Computational redesign of a minibinder against CbpM

The target was the chaperone modulatory protein CbpM from Pseudohalioglobus sediminis, possibly represented here by a single domain. The site ran along its largely helical C-terminal half and mixed hydrophobic side chains with polar and charged ones. All structures and changes in binding came from computation, not experiment.

Target sequence: MNAMELQVSYQELCEYDEIDEAVVLRVVEYNIAAPVTGRDVASWHFRTTDVSWIHKALRLRRDLDIDWIAVATIIDLLKQQQSLAEENRRLRQQLRRFFSE

Starting binder: SEKEEKKEKKLEFLEKLLKMAKDMMEEAEEIKDLAEEFFEENGGDDEEEIEDIEDYLKNVIKYLKRGKKAYKLIKKSMKEIKEEE

Predicted starting complex, target first:
């Protein structure tokens, strides 16, 4: 079975509400999302998970009325928190095995 | 006032972000304490696991520093919208 990673083309992204070329360029510029393939904007494809982050970035910008730099900073912190929380759970599980709690 | 309410919501969100970083630091200290207890009892030859824990702690400290810096920068940006008296 081909477990193909779900991807969204640049054109499909722009069909989403509130996403146009300017938004796509900004989210790539600030590393909120990164194309997985494509040599230019028209050929870019993004991971489905990045679509979720783009939507969150737009909501933050709109709801908090902050600029793209602040949005990108918040998104980066949220991504890091998620990663650190996963690592925390892994380390605690490893240590519990040694202590036989 | 609607504008003051929006500003308060922005500050509340920023405080939540900073609290997340502080809570992560507290959790990292707990892991450090557990690891120190383990290594004292077992002679401390699990170098790979010590390194993993040390890397995690370093990353949490970086995250906390970034969180504090981000809070200050964003809060400063909000102060430039100070027509509310």
């Amino acid at each position: 079975m081909n477990a193909m990673e779900l991807q969204v083309s640049y054109q499909e992204l722009c069909e989403y509400d509130e996403i146009d070329e300017a938004v796509v360029l900004r989210v790539v510029e600030y590393n909120i999302a990164a194309p997985v393939t494509g040599r230019d904007v028209a050929s870019w494809h993004f991971r489905t998970t990045d679509v979720s982050w783009i939507h969150k970035a737009l909501r933050l910008r709109r709801d908090l009325d902050i600029d793209w730099i602040a949005v990108a900073t918040i998104i980066d912190l949220l991504k890091q928190q998620q990663s650190l929380a996963e690592e925390n759970r892994r380390l605690r599980q490893q240590l519990r095995r040694f202590f036989s709690e | 006032s609607e504008k003051e309410e929006k500003k308060e919501k922005k500050l509340e969100f920023l405080e939540k972000l900073l609290k997340m970083a502080k809570d992560m630091m507290e959790e990292a200290e707990e892991i450090k304490d557990l690891a120190e207890e383990f290594f004292e009892e077992n002679g401390g030859d699990d170098e790979e696991e010590i390194e993993d824990i040390e890397d995690y702690l370093k990353n949490v400290i970086k995250y906390l520093k970034r969180g504090k810096k981000a809070y200050k920068l964003i809060k400063k940006s909000m102060k430039e919208i100070k027509e509310e008296e």

The 85-residue binder laid two helices along the site, from target L60 to F99. Each design was made from, and compared with, the best so far, called the reference. All edits were in the binder.

(1) Y63T replaced a tyrosine in the second helix that lay against target L77, Q80, Q81 and L84. The design was a far poorer predicted binder, with no reliable pose. Threonine was probably too short to cover the surface spanned by the ring.

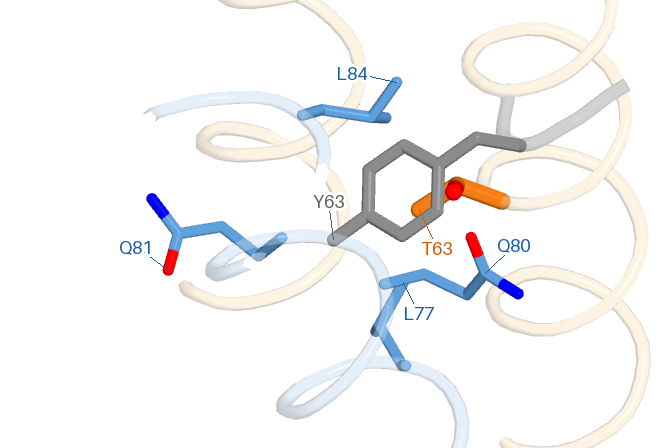
Y63T beside target L77, Q80, Q81 and L84, with the old side chain gray, the new one orange and target residues blue. Only one of the repeated predictions is pictured each time, with dashes for its possible hydrogen bonds; the description keeps to bonds found in a majority of the models.

(2) F13V, L14Y and M78K came together. In the first helix, F13 had touched target L60, L64 and I74; L14 and the loop residue M78 had no steady partner. The design ranked higher and became the reference. V13 kept L64 and I74, Y14 reached I74, and K78 stayed free. Binder L17 also gained target L77 and L78, suggesting closer hydrophobic packing, though no single edit could be credited.

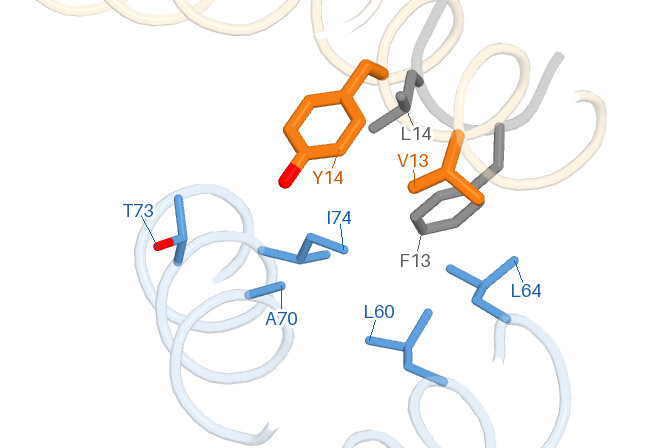
F13V and L14Y with target L60, L64, A70, T73 and I74.

(3) L34Y altered a first-helix leucine that only grazed target R92, L95 and F99. The predicted effect was strongly negative, and no pose was dependable. The larger ring may not have fitted at this edge of the interface.

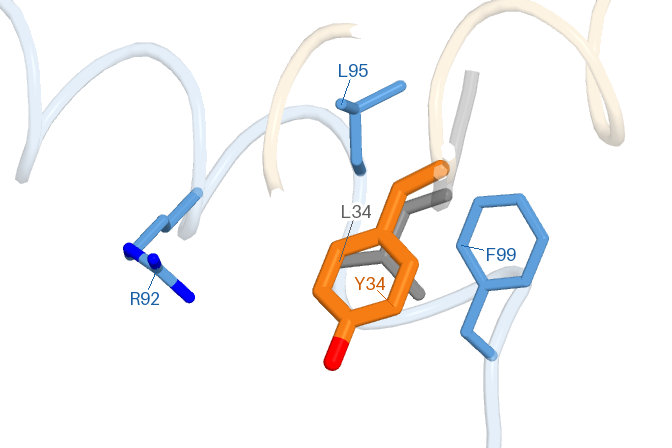
L34Y near target R92, L95 and F99.

(4) E30D shortened the glutamate paired with target R92, while Y63M replaced the ring over target L77, Q80, Q81 and L84. The design came out far behind in the prediction, its placement uncertain. Either a strained salt bridge or the missing ring could have been responsible.

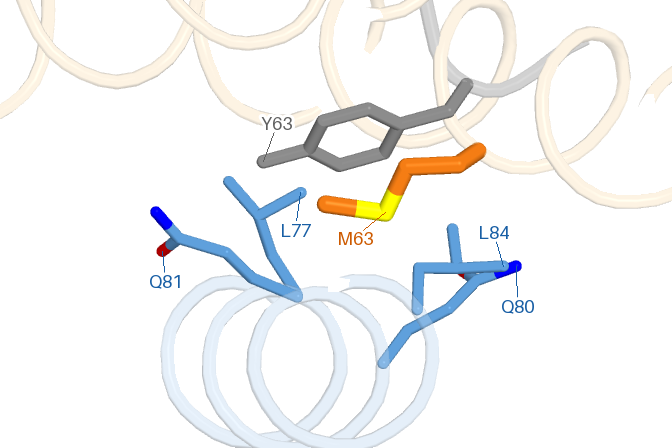
Y63M with target L77, Q80, Q81 and L84.

(5) E37K reversed a charge beside target F99, and E49D shortened a side chain that brushed target Q94, L95 and F98. The design ranked far lower and had no settled pose. These modest contacts did not explain so large a loss.

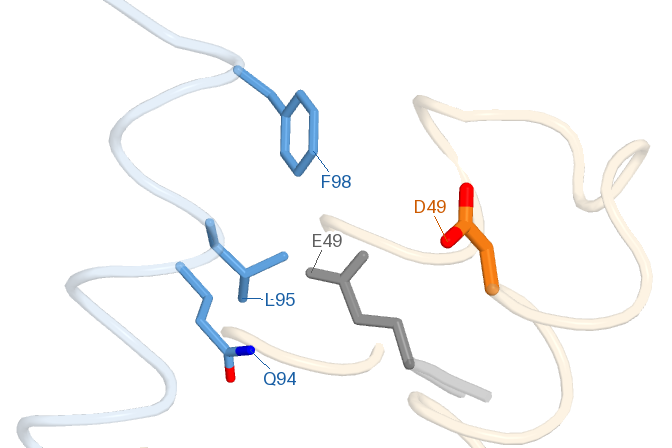
E49D overlaid on the earlier pose, near target Q94, L95 and F98.

(6) Y14W enlarged a ring touching target I74. Y56E replaced a second-helix tyrosine that rested on target L84, E87, N88 and L91 and hydrogen-bonded to N88. The predicted effect was sharply negative, leaving no credible pose. Glutamate would plausibly both uncover the leucines and repel E87, although W14 may have contributed.

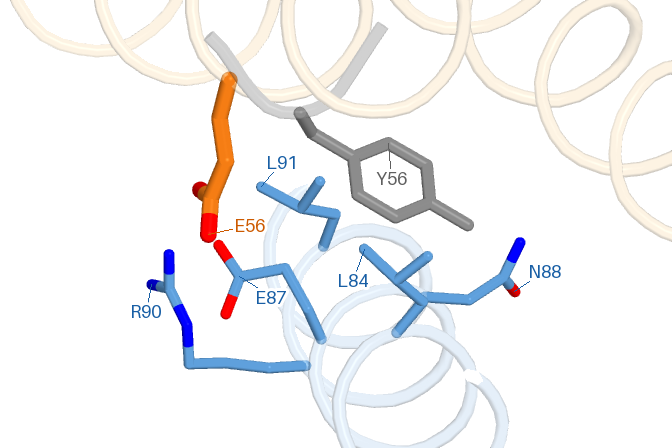
Y56E overlaid on the earlier pose, with target L84, E87, N88, R90 and L91.

(7) E41A trimmed a residue that skimmed target F99, and V60A one that sat on target L84. This was a much poorer predicted binder that could not be placed with confidence. A gap over L84 was a possible cause.

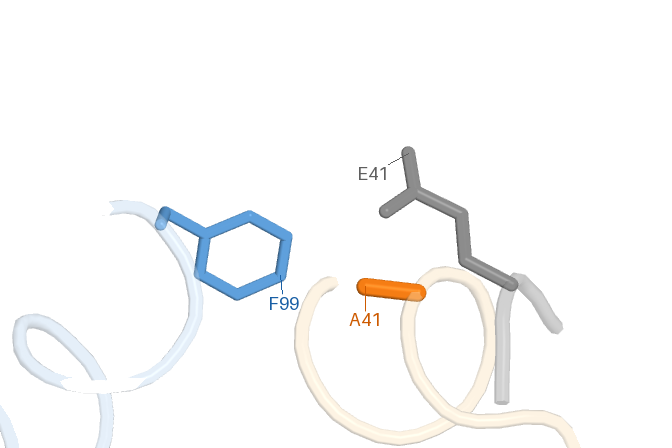
E41A overlaid on the earlier pose, beside target F99.

(8) K6E, E30M and I53R changed residues that met target D65, R92 and L95, respectively. The design ranked much lower, without a reliable pose. Each edit carried a plausible cost: an acid beside an acid, a lost salt bridge, and a charge against leucine.

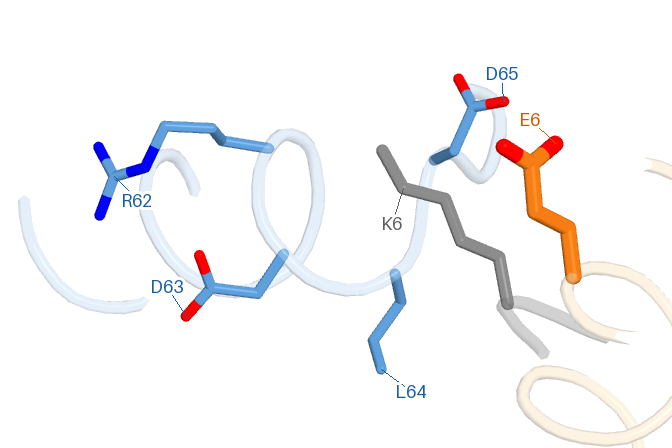
K6E near target R62, D63, L64 and D65.

(9) K6L replaced the lysine beside target D65, and Y63T again removed the ring over target L77, Q80, Q81 and L84. The design fell far behind in the prediction, with its pose unresolved. Y63T had done the same alone, so little could be learned about L6.

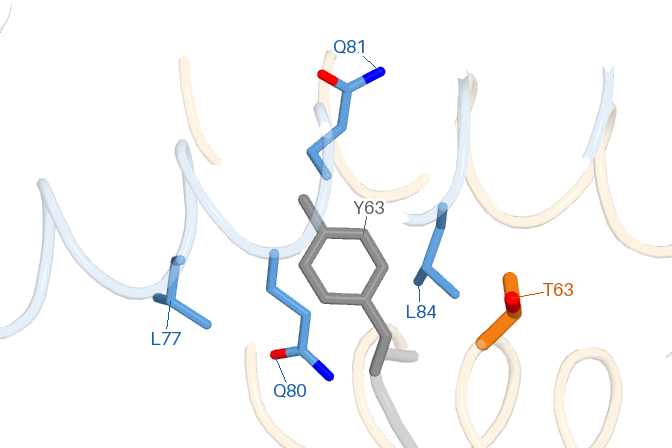
Y63T overlaid on the earlier pose, with target L77, Q80, Q81 and L84.

(10) K6R, K10E and E30F altered first-helix contacts with target D65, I66 and R92, respectively. The design ranked lower. R6 formed a salt bridge with D65, but E10 made only glancing contacts and F30 no steady ones. Although binder E27 took over the bridge to R92, packing on target I74, A85 and L91 diminished, which may have outweighed the new charge pairs.

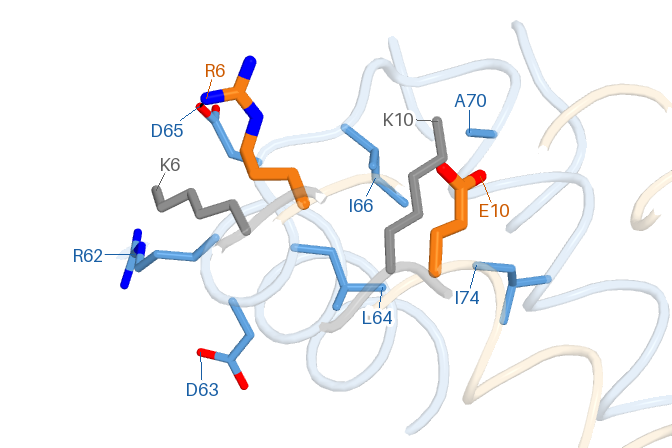
K6R and K10E along target R62 to I66, with A70 and I74.

(11) K10V, L17I and A28T were combined. K10 had touched target I66, L17 had nestled against target I74, L77 and L78, and A28 had grazed target N88. The predicted effect was heavily negative, and no pose was convincing. All three new residues branch at the beta carbon, which may have disturbed the first helix or its fit.

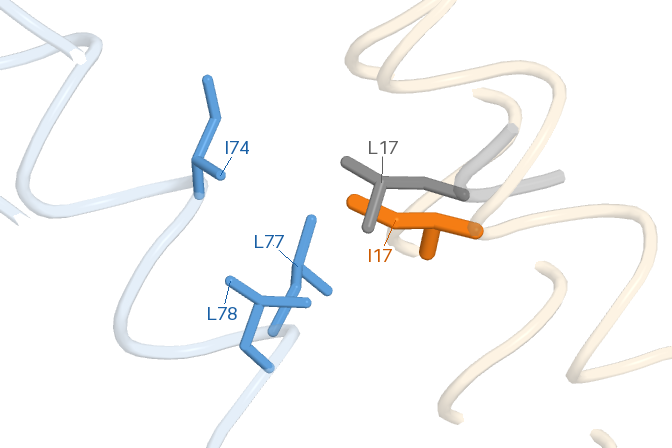
L17I against target I74, L77 and L78.

(12) E49Y placed a ring where glutamate had brushed target Q94, L95 and F98, while I53T replaced an isoleucine resting on L95. The design was a far poorer predicted binder with no dependable placement. Threonine may have covered the leucine less well, or the ring may have crowded it.

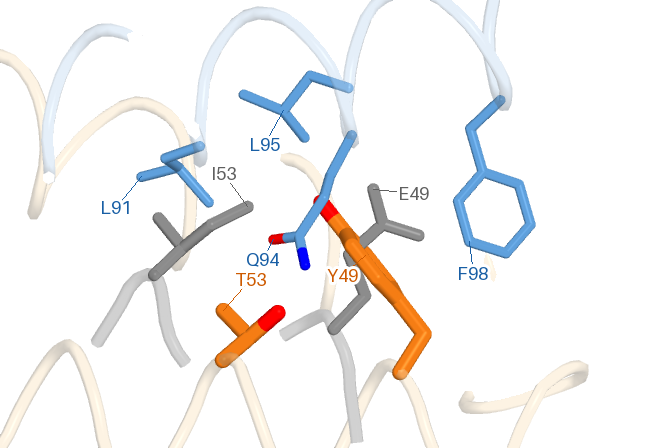
E49Y and I53T with target L91, Q94, L95 and F98.

(13) K10Q and I53E changed the contacts with target I66 and L95, and Y63W enlarged the ring over target L77, Q80, Q81 and L84. The design ranked far lower and lacked a trustworthy pose. A charge against L95 was one likely cost, so tryptophan could not be judged separately.

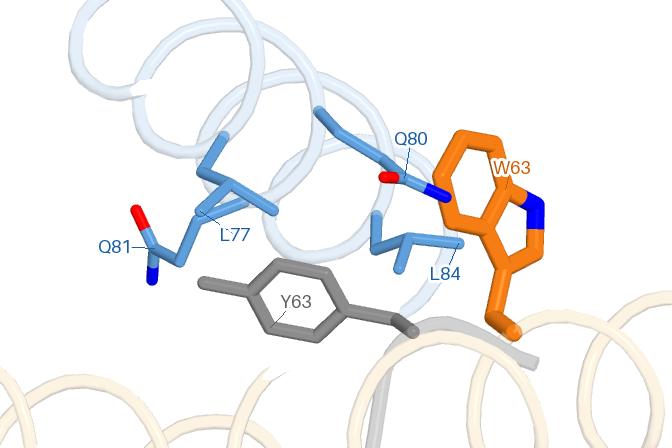
Y63W overlaid on the earlier pose, with target L77, Q80, Q81 and L84.

(14) K6L replaced the lysine beside target D65, and I31L reshaped a first-helix residue touching target N88, L91 and R92. The design came out far ahead in the prediction and became the reference. L6 touched target L64 as well as D65, while L31 kept L91 and R92. Binder F39 gained target L95 and F98, though binder Y14 lost target I74. Better hydrophobic seating at both ends may have helped, but neither edit was tested alone.

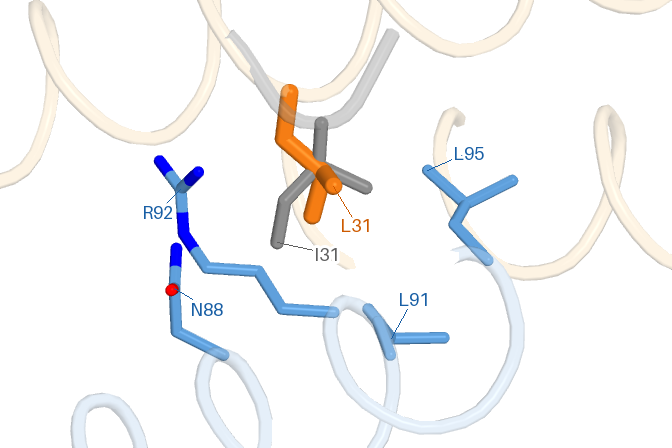
I31L with target N88, L91, R92 and L95.

(15) L31I restored isoleucine beside target L91 and R92, and F39Y added a hydroxyl near target L95 and F98. Y56L removed the ring that spanned target L84 to L91 and hydrogen-bonded to N88 and the L84 backbone. The design ranked much lower, with no reliable pose. Leucine could supply neither bond, a plausible but unisolated cause.

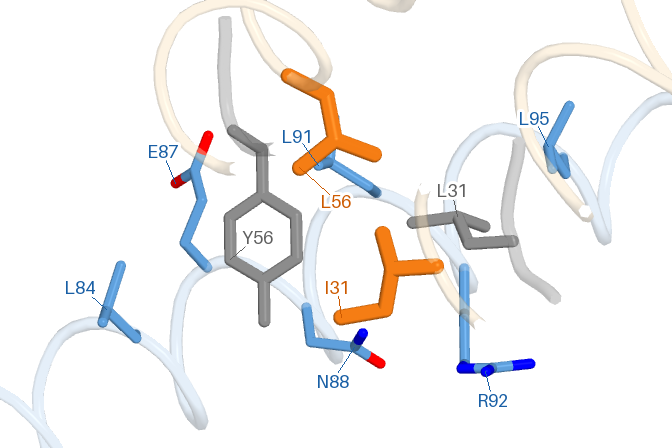
Y56L and L31I overlaid on the earlier pose, with target L84, E87, N88, L91, R92 and L95.

(16) L73V shortened a second-helix residue touching target A70 and T73. The predicted effect was positive, and this design became the reference. V73 touched only A70, while binder L17 regained target L78, a contact lost in design 14. The smaller side chain may have let the helices settle, although binder K79 also approached the like-charged target R61.

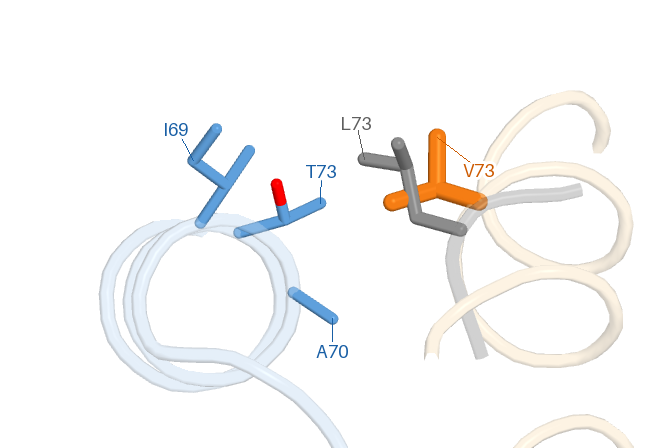
L73V beside target I69, A70 and T73.

(17) K10M and I53L changed residues then touching target L64 and L91. R66I removed an arginine that paired with target D76, lay on L77 and hydrogen-bonded to Q80. The design was a much poorer predicted binder, its pose uncertain. Losing both polar links may have contributed.

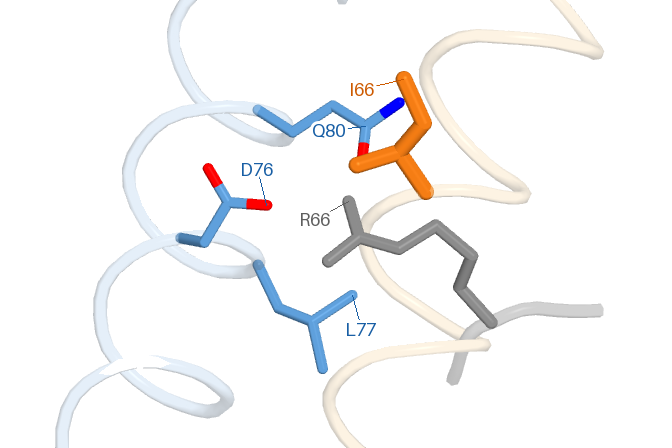
R66I overlaid on the earlier pose, with target D76, L77 and Q80.

(18) V60R replaced the valine on target L84, and I74L altered the binder residue facing the target's own I74. The design came out far behind in the prediction. R60 kept L84 and hydrogen-bonded to target N88, but the pose shifted and L74 met target T73 instead. Contacts with target L78, A85 and the R92 backbone link were lost, suggesting that the new bond did not repay the displacement.

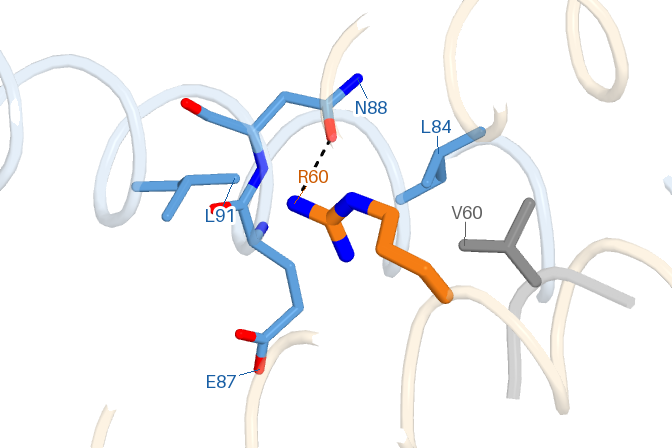
V60R with the old binder overlaid on the new pose, near target L84, E87, N88 and L91.

(19) M24D replaced a first-helix methionine lying across target Q81, L84 and A85. The design ranked far lower. D24 only grazed Q81 and L84, probably because a short, charged side chain could not fill this central, partly hydrophobic space.

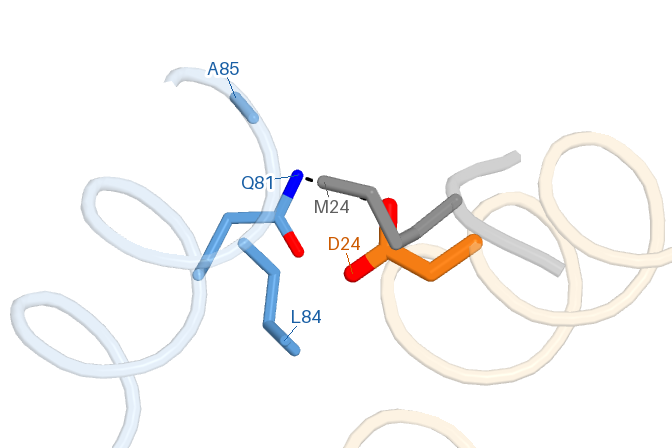
M24D with target Q81, L84 and A85.

Design 16 was the best overall, carrying K6L, F13V, L14Y, I31L, L73V and M78K. It was a far better predicted binder than the start, with a confidently modelled interface.

Final binder: SEKEELKEKKLEVYEKLLKMAKDMMEEAEELKDLAEEFFEENGGDDEEEIEDIEDYLKNVIKYLKRGKKAYKVIKKSKKEIKEEE

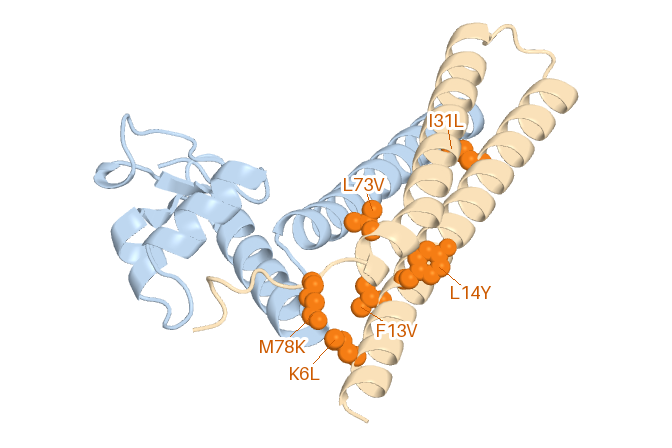
The final complex, with the target pale blue, the binder pale orange and side chains that differ from the start as orange spheres.

The predictions favored a long hydrophobic seam. Single edits gave the clearest evidence, supporting binder Y63 across target L77 to L84, M24 over target Q81, L84 and A85, a compact valine at 73 against target A70, and leucine rather than tyrosine at 34. Combined edits more tentatively supported leucines at binder positions 6, 17 and 31, facing target L64, L77 and L91, respectively, along with aliphatic I53 and V60 and the ring and hydroxyl of Y56. Binder E30 and R66 supplied complementary charges to target R92 and D76. The predictions disfavored shrinking the central side chains, placing charges against the target's leucines, and trading established packing for a new polar bond.